# Reading a cupin binding site, swap by swap

H42 is the residue to find first on this target. This histidine sits in a loop, with the greasy strand residues I31, L39, L94 and L96 on one side and charged residues such as R15, R106, E109 and R115 around the rim. A binder here has to satisfy both oily and charged neighbors.

The target is a cupin domain-containing protein from Actinomycetota; cupins are small β-barrel proteins.

Target sequence: MERWHLPSIEANGKREPRVLFSRPGCRAVLIDLNAGDELGAHRLHEHAVVEVVSGRLGLGVDGHDVECDAGTLLTFTPGETRSVRALEASRLLLLLAPWPGEGHFRDGEDADPKRMPANAAAPPLAP

The binder is a 65-residue minibinder. Its third helix (around residues 36–46) lies over the center of the site, while helices 2 and 4 reach the rim.

Starting design: SRLRRFERAVEPFGEKERNRVIEIFEEYLRGGGKSAKYFFVLFLEQMPDYPDELYERAKEFFDSQ

In silico complex, binder last:
Amino acid sequence: MERWHLPSIEANGKREPRVLFSRPGCRAVLIDLNAGDELGAHRLHEHAVVEVVSGRLGLGVDGHDVECDAGTLLTFTPGETRSVRALEASRLLLLLAPWPGEGHFRDGEDADPKRMPANAAAPPLAP
Amino acid sequence: SRLRRFERAVEPFGEKERNRVIEIFEEYLRGGGKSAKYFFVLFLEQMPDYPDELYERAKEFFDSQ
């Protein structure tokens, strides 16, 4: 059993998203956004669960904007296009399952579903 | 262009990794090309196996912009 307390994770890694865990079947990523930051529209091959840990987001879904604040849980099906704009400083959790999803990587690509960039990892709490 | 500068930045890497990360950079540009955070979200989602040095090189590229 591994444990994170998402609100208390330090923001000092804000230049890039942080991977909490990655394994065959499931990947969790923590994303900190400054007010006005945007994640452009893109698609995923997985079911995605997004939890707004703090702040307030504008989400673009199929040409419509939805505003969400802390405590909101969102889900996306494979292939849905989505974009994110931070209306204020925000933290979101992105959970992808299954990881990798069917068709995520091309024929002949070597995938490492356990891949953790060393300086972008956010370790769990000590036991 | 930003694309040409990025291509030069990743030129020393193997052809598979180089071609794939350039495609990710092109998608980042098509999505507005604003926040480096968007690029790294795409990288972590889409990049196959890669040497750690490639990830660090991309970070250096954005730090130099």

Nobody has made or tested any of these binders: structures, contacts and effects on binding are all computed.

Each candidate below changes the best design so far. Try guessing each outcome before reading on.

## E23W with E45H

On binder helix 2, E23 forms a salt bridge with the target's R106. On helix 3, E45 hydrogen-bonds to H42, packs against L44, and uses its backbone to bond H104. The swaps put large aromatic rings in both places.

This candidate is expected to reduce affinity sharply, so the starting design stays. W23 finds no lasting partner. H45 touches L44, L96 and H104 and bonds to E46, but the link to H42 is gone. Losing two acids that faced partners on the target probably hurts, though the swaps can't be separated.

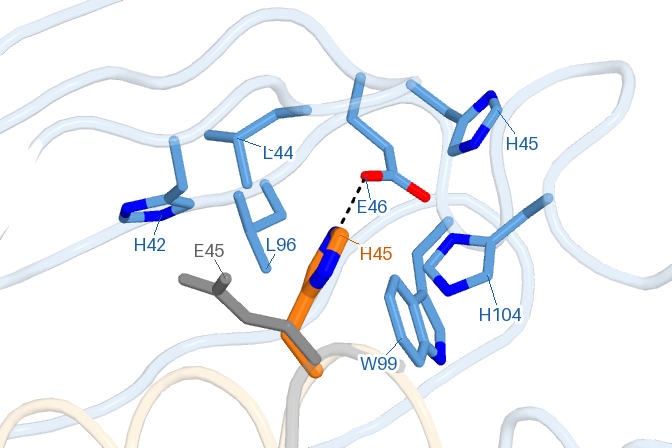
Close-up of E45H, with the old side chain gray, the new one orange and target residues H42, L44, H45, E46, L96, W99 and H104 blue. Dashes in these pictures mark polar contacts in a single prediction; a bond that most other predictions lack is treated as absent in the text.

## M47E with K59P

M47, in the loop after helix 3, only grazes the target's F105. K59, on helix 4, packs along E16 and hydrogen-bonds to N119. One swap brings in a negative charge, the other a proline within a helix.

Predicted affinity falls a long way, and the starting design is kept. The model settles on no reliable docking, so there are no new contacts to interpret. Proline commonly disrupts helices, which may be part of the trouble.

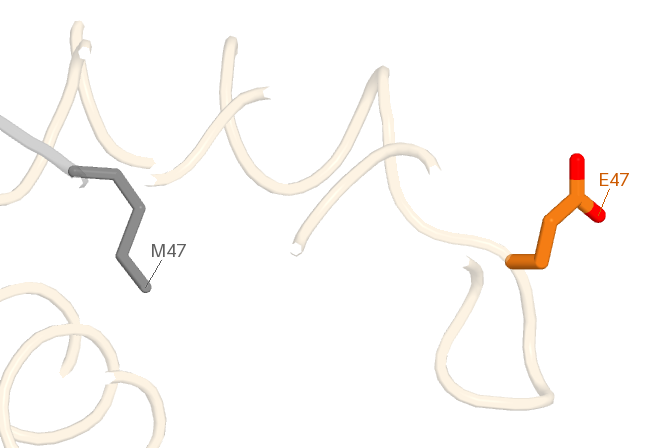
Close-up of M47E, laid onto the earlier design's pose, with no target residue close enough to be drawn.

## Y38S with V41T

Both positions are on helix 3. Y38 packs over L39, G40 and H42 and hydrogen-bonds to the backbone of A41. V41 sits against P17, I31 and L39. The swaps make one side chain much smaller and the other more polar.

The pair is expected to reduce affinity, and the best design so far is unchanged. S38 still meets L39 and bonds to the backbone of G40, but no longer covers H42; T41 makes only light contact with its old neighbors. Lost nonpolar contact is the likely reason.

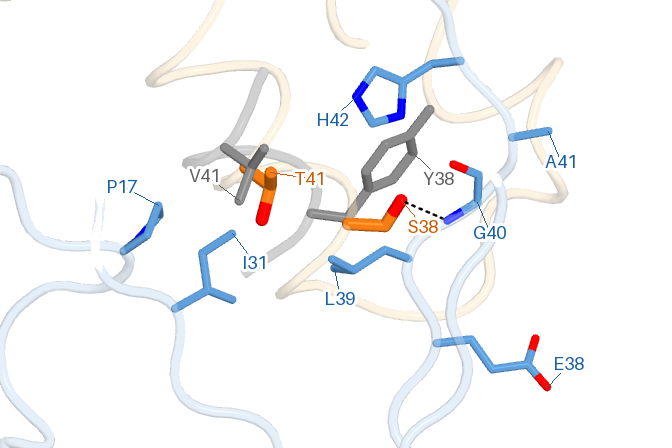
Close-up of Y38S and V41T, with target residues P17, I31, E38, L39, G40, A41 and H42.

## Q46P with D52S

Q46, near the end of helix 3, lightly touches H104 and F105. D52, at the start of helix 4, forms a salt bridge with the target's R115. Here proline replaces the first and serine the second.

A large loss of affinity is predicted, so this candidate is dropped. No trustworthy placement of the binder emerges. Serine can't supply the negative charge that paired with R115, but the proline may matter as much.

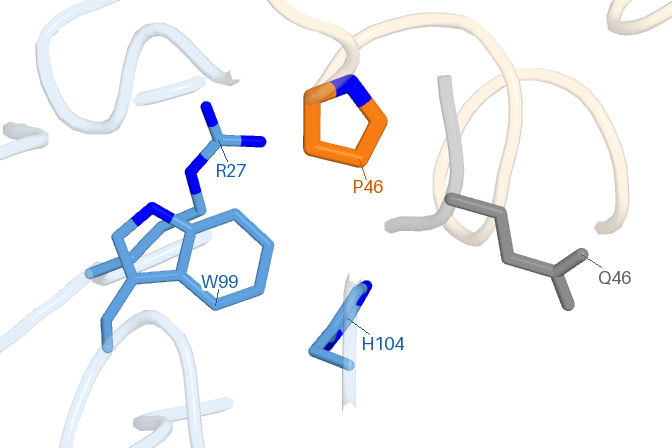
Close-up of Q46P, laid onto the earlier design's pose, with target residues R27, W99 and H104.

## R20Y with V41F

R20, on helix 2, forms a salt bridge with E109 while lying against R106, a like charge. V41 again fills the space by P17, I31 and L39. Tyrosine and phenylalanine take their places.

This too is expected to reduce affinity by a wide margin, leaving the starting design in front. The predicted complex is too uncertain to show what the new rings touch. Removing the charge that paired with E109 is one plausible cause; the bulk at 41 is another.

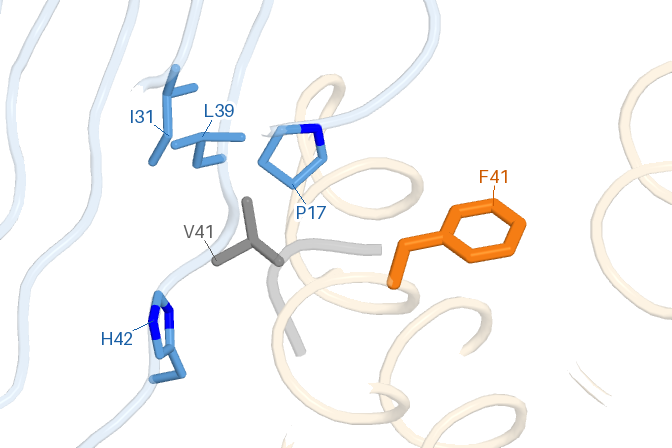
Close-up of V41F, laid onto the earlier design's pose, with target residues P17, I31, L39 and H42.

## G14S with K16R

G14, in a loop, has no lasting contact with the target. K16, at the start of helix 2, just brushes G108. The swaps are small: a hydroxymethyl group at 14, and one positive side chain for another at 16.

The pair is expected to enhance affinity and becomes the best design so far. R16 forms a salt bridge with E109, although it also sits near R115, a like charge. Nearby, the binder's E17 now pairs with R115. S14 still touches nothing, so the added charge pairs are the likelier reason, but neither swap was tried alone.

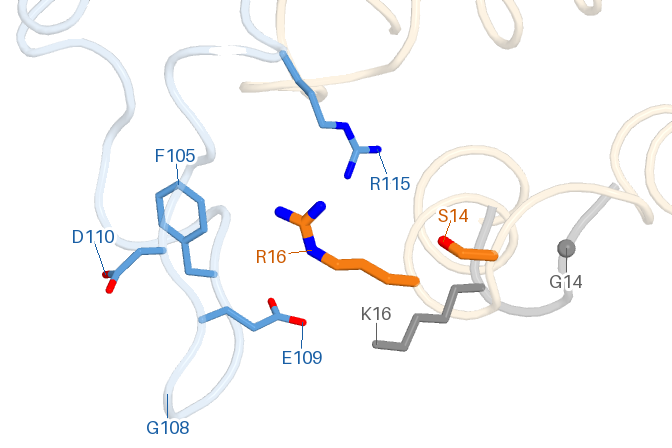
Close-up of K16R and G14S, with target residues F105, G108, E109, D110 and R115.

## S35N

S35 lies in the loop before helix 3 and barely reaches the target's E38. Asparagine is longer and still uncharged.

Alone, this swap is expected to reduce affinity, so S35 stays for now. N35 does pack against D37, and K34 gains a salt bridge with E38. Yet R16 loses E109, and E17 loses R115. Those missing charge pairs may outweigh the local gain.

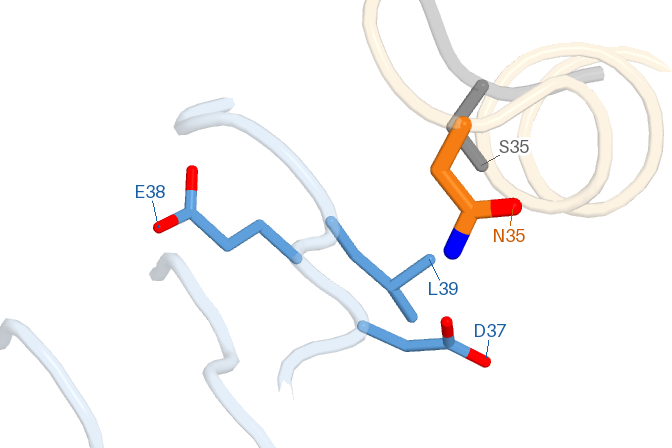
Close-up of S35N, with target residues D37, E38 and L39.

## A36Y with V41W

A36, at the start of helix 3, scarcely meets R15. V41 still packs against P17, I31 and L39. Both swaps add a large aromatic side chain.

Affinity is predicted to drop heavily, and the best design so far holds. Y36 finds no stable contact. W41 reaches I31, H42 and L94 but gives up P17 and L39, and the salt bridges from R16 and E17 disappear. Tryptophan may simply be too big for valine's place.

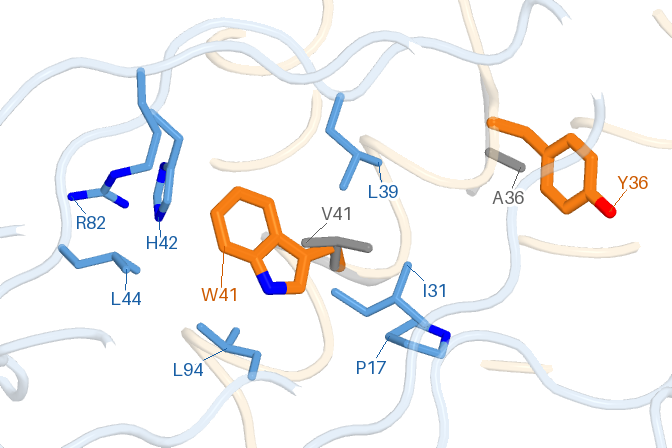
Close-up of V41W and A36Y, with target residues P17, I31, L39, H42, L44, R82 and L94.

## V41A with E45P

V41 has the same three neighbors as before. E45 now hydrogen-bonds to H42, packs on H42, L44 and L94, and forms a salt bridge with the target's R82. Alanine trims the first; proline removes the second's charge.

The result is expected to reduce affinity, and is not carried forward. The whole binder shifts. A41 keeps only I31, while P45 keeps just a backbone bond to H104. Less nonpolar contact and a lost acid both fit, without showing which counts more.

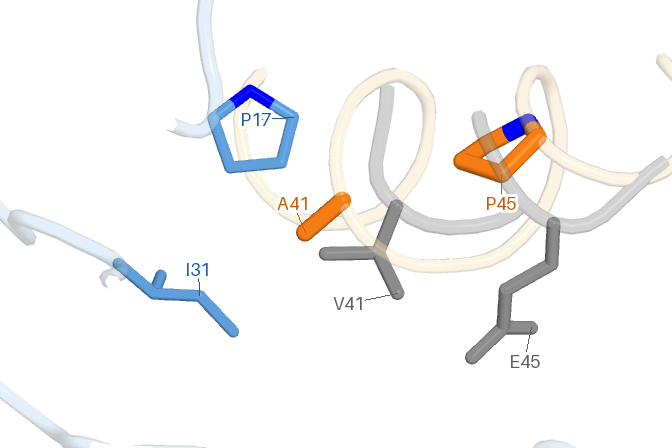
Close-up of E45P and V41A, with the old binder laid onto the new pose and target residues P17 and I31.

## E45S

This time E45, with the same bonds to H42 and R82 and the same packing, changes by itself. Serine is polar but short and uncharged.

Reduced affinity is the expectation, so E45 remains. S45 only skims its surroundings, including L44, L94, L96 and H104. Because nothing else changes, the loss can be assigned to this position: serine probably lacks the length and charge to replace glutamate here.

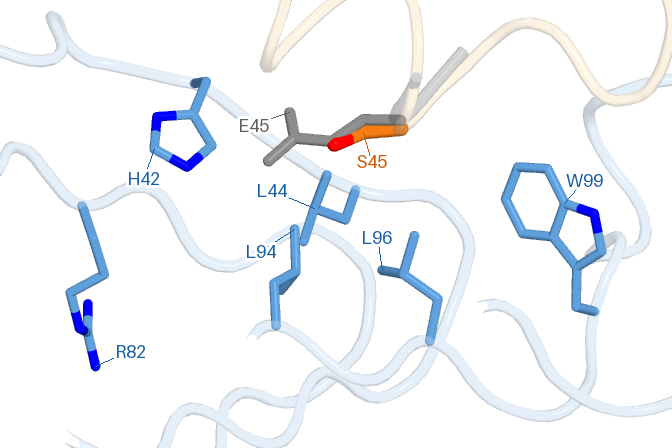
Close-up of E45S, with target residues H42, L44, R82, L94, L96 and W99.

## L44Q

L44, on helix 3, packs against P17, V19 and V29, and its backbone bonds to R27. Glutamine is similar in length but polar.

By itself, the swap is expected to enhance affinity, making this the best design so far. Q44 still packs on P17 and V19, and its side chain now hydrogen-bonds to the backbones of R15 and P17. Its own backbone bond to R27 survives. An amide that satisfies polar backbone groups is a reasonable explanation, even though R16 and E17 lose their salt bridges.

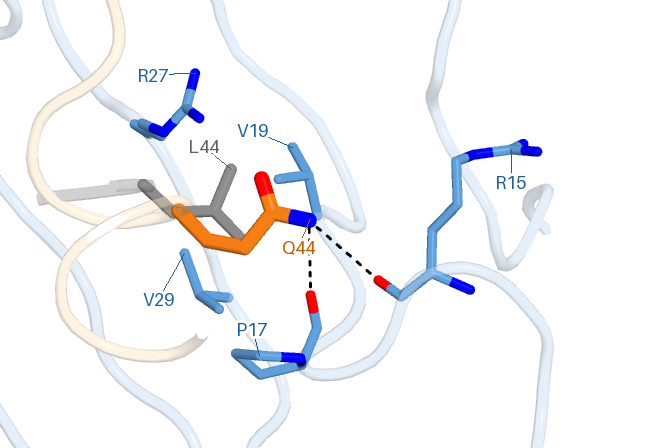
Close-up of L44Q, with target residues R15, P17, V19, R27 and V29.

## Y38F

In the best design so far, Y38 packs over L39 and G40. Phenylalanine keeps the ring and drops the hydroxyl.

No real change in affinity is expected, so Y38 is retained. F38 covers L39 and G40 and also meets H42. The ring seems to do most of the work in this setting, with the hydroxyl contributing little.

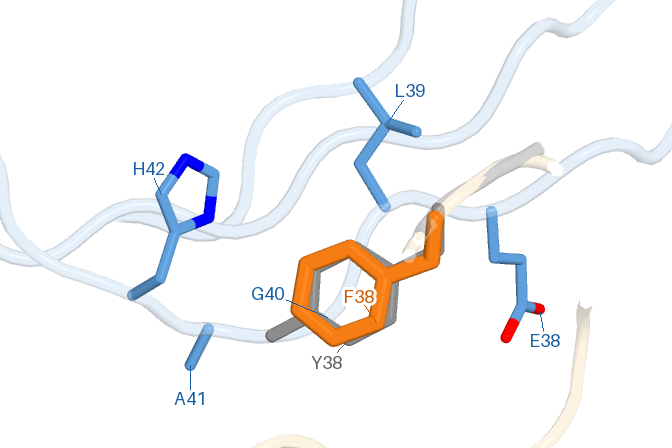
Close-up of Y38F, with target residues E38, L39, G40, A41 and H42.

## R16K with E45R

R16 now hydrogen-bonds to the backbone of G108 and packs by G108 and E109. E45 bonds to H42 and lies over H42, L44 and L94. One swap keeps its charge; the other reverses it.

Affinity is expected to suffer badly, and the candidate is rejected. The binder has no dependable predicted position. The charge reversal at 45 is the more drastic change, but its share of the loss is unproven.

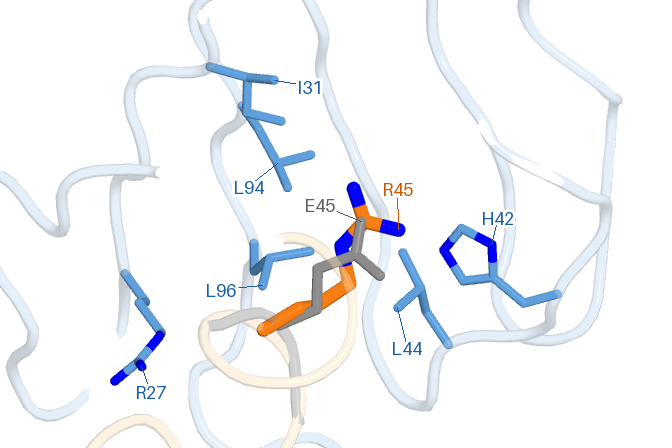
Close-up of E45R, laid onto the earlier design's pose, with target residues R27, I31, H42, L44, L94 and L96.

## F40W with E56Q

F40, on helix 3, makes light contact with E16 and P17. E56, on helix 4, just reaches R15. The swaps enlarge one ring and neutralize one acid.

A steep decline in affinity is predicted, leaving the best design so far in place. W40 and Q56 touch the same residues as their predecessors, just as lightly. Nearby, Y55 loses E16 and D52 loses its packing on R15, but these contacts don't fully explain so large a drop.

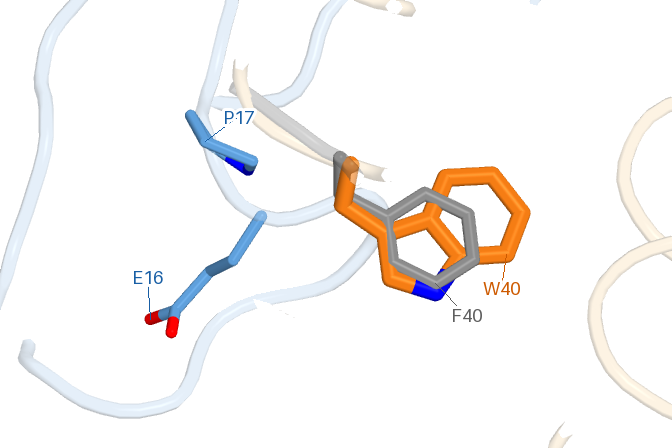
Close-up of F40W, with target residues E16 and P17.

## R16E with E45I

R16 has its bond to the backbone of G108 and its packing on G108 and E109; E45 has its bond to H42 and three packing neighbors. Here position 16 reverses charge, and position 45 becomes greasy.

The pair is expected to reduce affinity severely, so neither swap is kept. E16 of the binder only grazes E109, another acid. I45 packs on L96 and keeps a backbone bond to H104, but can't replace the side-chain bond to H42. Both changes look unfavorable, and they remain entangled.

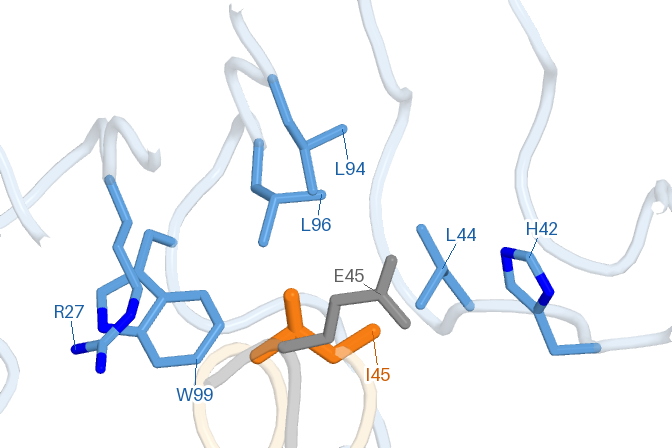
Close-up of E45I, with target residues R27, H42, L44, L94, L96 and W99.

## S35N with Y38F

S35 still only skims E38, and Y38 packs on L39 and G40. Both swaps have appeared alone, but S35N was tried before Q44 was present.

Together they are expected to enhance affinity, and this becomes the best design so far. N35 hydrogen-bonds to D37, while F38 covers L39, G40 and H42. The new polar bond is a likely contributor. Whether N35 needs F38, or only the Q44 background, isn't resolved.

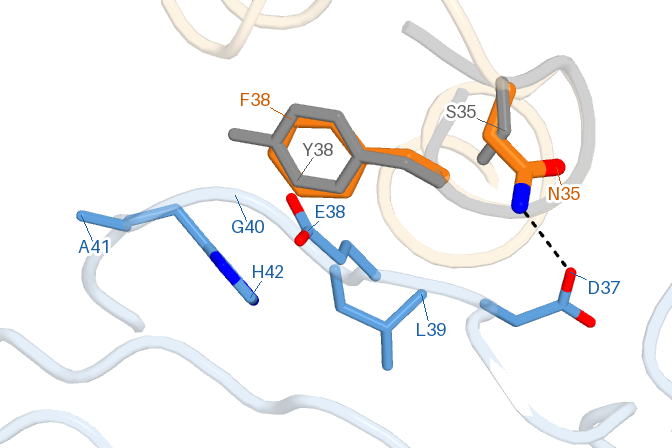
Close-up of Y38F and S35N, with target residues D37, E38, L39, G40, A41 and H42.

## P48E with K59R

P48, in the loop after helix 3, packs on P100, H104 and F105. K59 lies along E16 and makes a backbone bond to R15. The swaps add an acid at 48 and keep the positive charge at 59.

Much weaker binding is predicted, and the best design so far stands. E48 gains a salt bridge with R27, a bond to W99 and packing on W99, F105 and P113, yet R59 barely meets E16. The new contacts at 48 don't explain the loss; the weakened one at 59 may contribute.

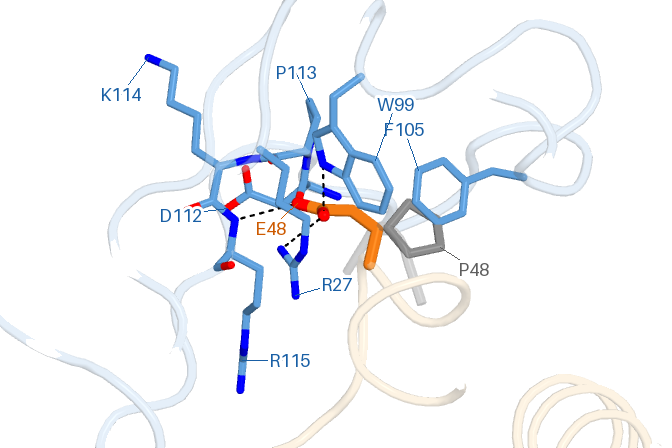
Close-up of P48E, with target residues R27, W99, F105, D112, P113, K114 and R115.

## F40M with F62A

F40 now packs on R15 and E16. F62, on helix 4, lightly touches R15. Both swaps remove an aromatic ring.

The candidate is expected to reduce affinity and is set aside. The binder shifts, M40 only skims E16 and P17, and A62 touches nothing. N35 also loses its bond to D37. Reduced aromatic contact near R15 is a plausible reason, shared between two swaps.

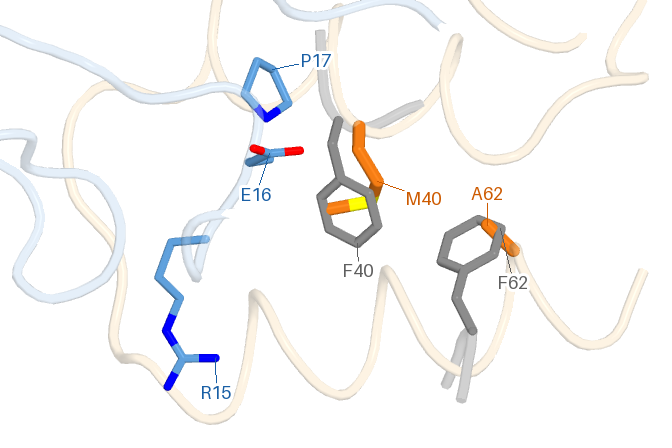
Close-up of F40M and F62A, with target residues R15, E16 and P17.

## The final design

The overall best is the S35N with Y38F candidate, which also carries G14S, K16R and L44Q. Its predicted affinity is far better than the starting design's.

Final design: SRLRRFERAVEPFSERERNRVIEIFEEYLRGGGKNAKFFFVLFQEQMPDYPDELYERAKEFFDSQ

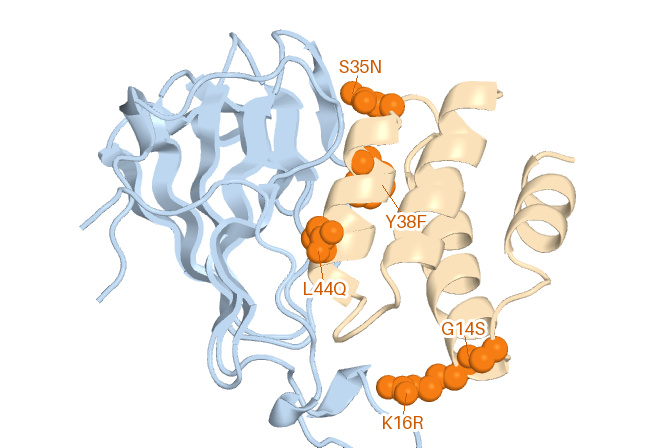
The whole final complex, with the target pale blue, the binder pale orange and the side chains that differ from the start shown as orange spheres.

## What this target wants from a binder

The predictions favor a third helix that carries the center of the interface. Position 45 wants glutamate, which bonds to H42 and packs beside it. Serine alone is predicted to be worse, and histidine, proline, arginine and isoleucine all arrived in losing pairs.

Position 41 seems to want valine against P17, I31 and L39. Smaller, larger and more polar replacements all lost, but always with a partner swap. Position 38 wants an aromatic ring over L39 and G40; tyrosine and phenylalanine look equivalent when compared alone. Position 44 favors glutamine, which can pack on P17 and V19 while forming polar bonds.

Around the rim, charge should complement the target: E23 faces R106, and R20 faces E109. Arginine at 16 came with a gain, though its contacts vary and its effect was never isolated. Asparagine at 35 can bond to D37, but its value depends on context.

Phenylalanine at 40, proline at 48 and lysine at 59 are the safer choices, on evidence from paired swaps only. The main things to avoid are losing the acid at 45, crowding position 41 and putting prolines into the helices. A new contact isn't enough by itself: several losing candidates gained some.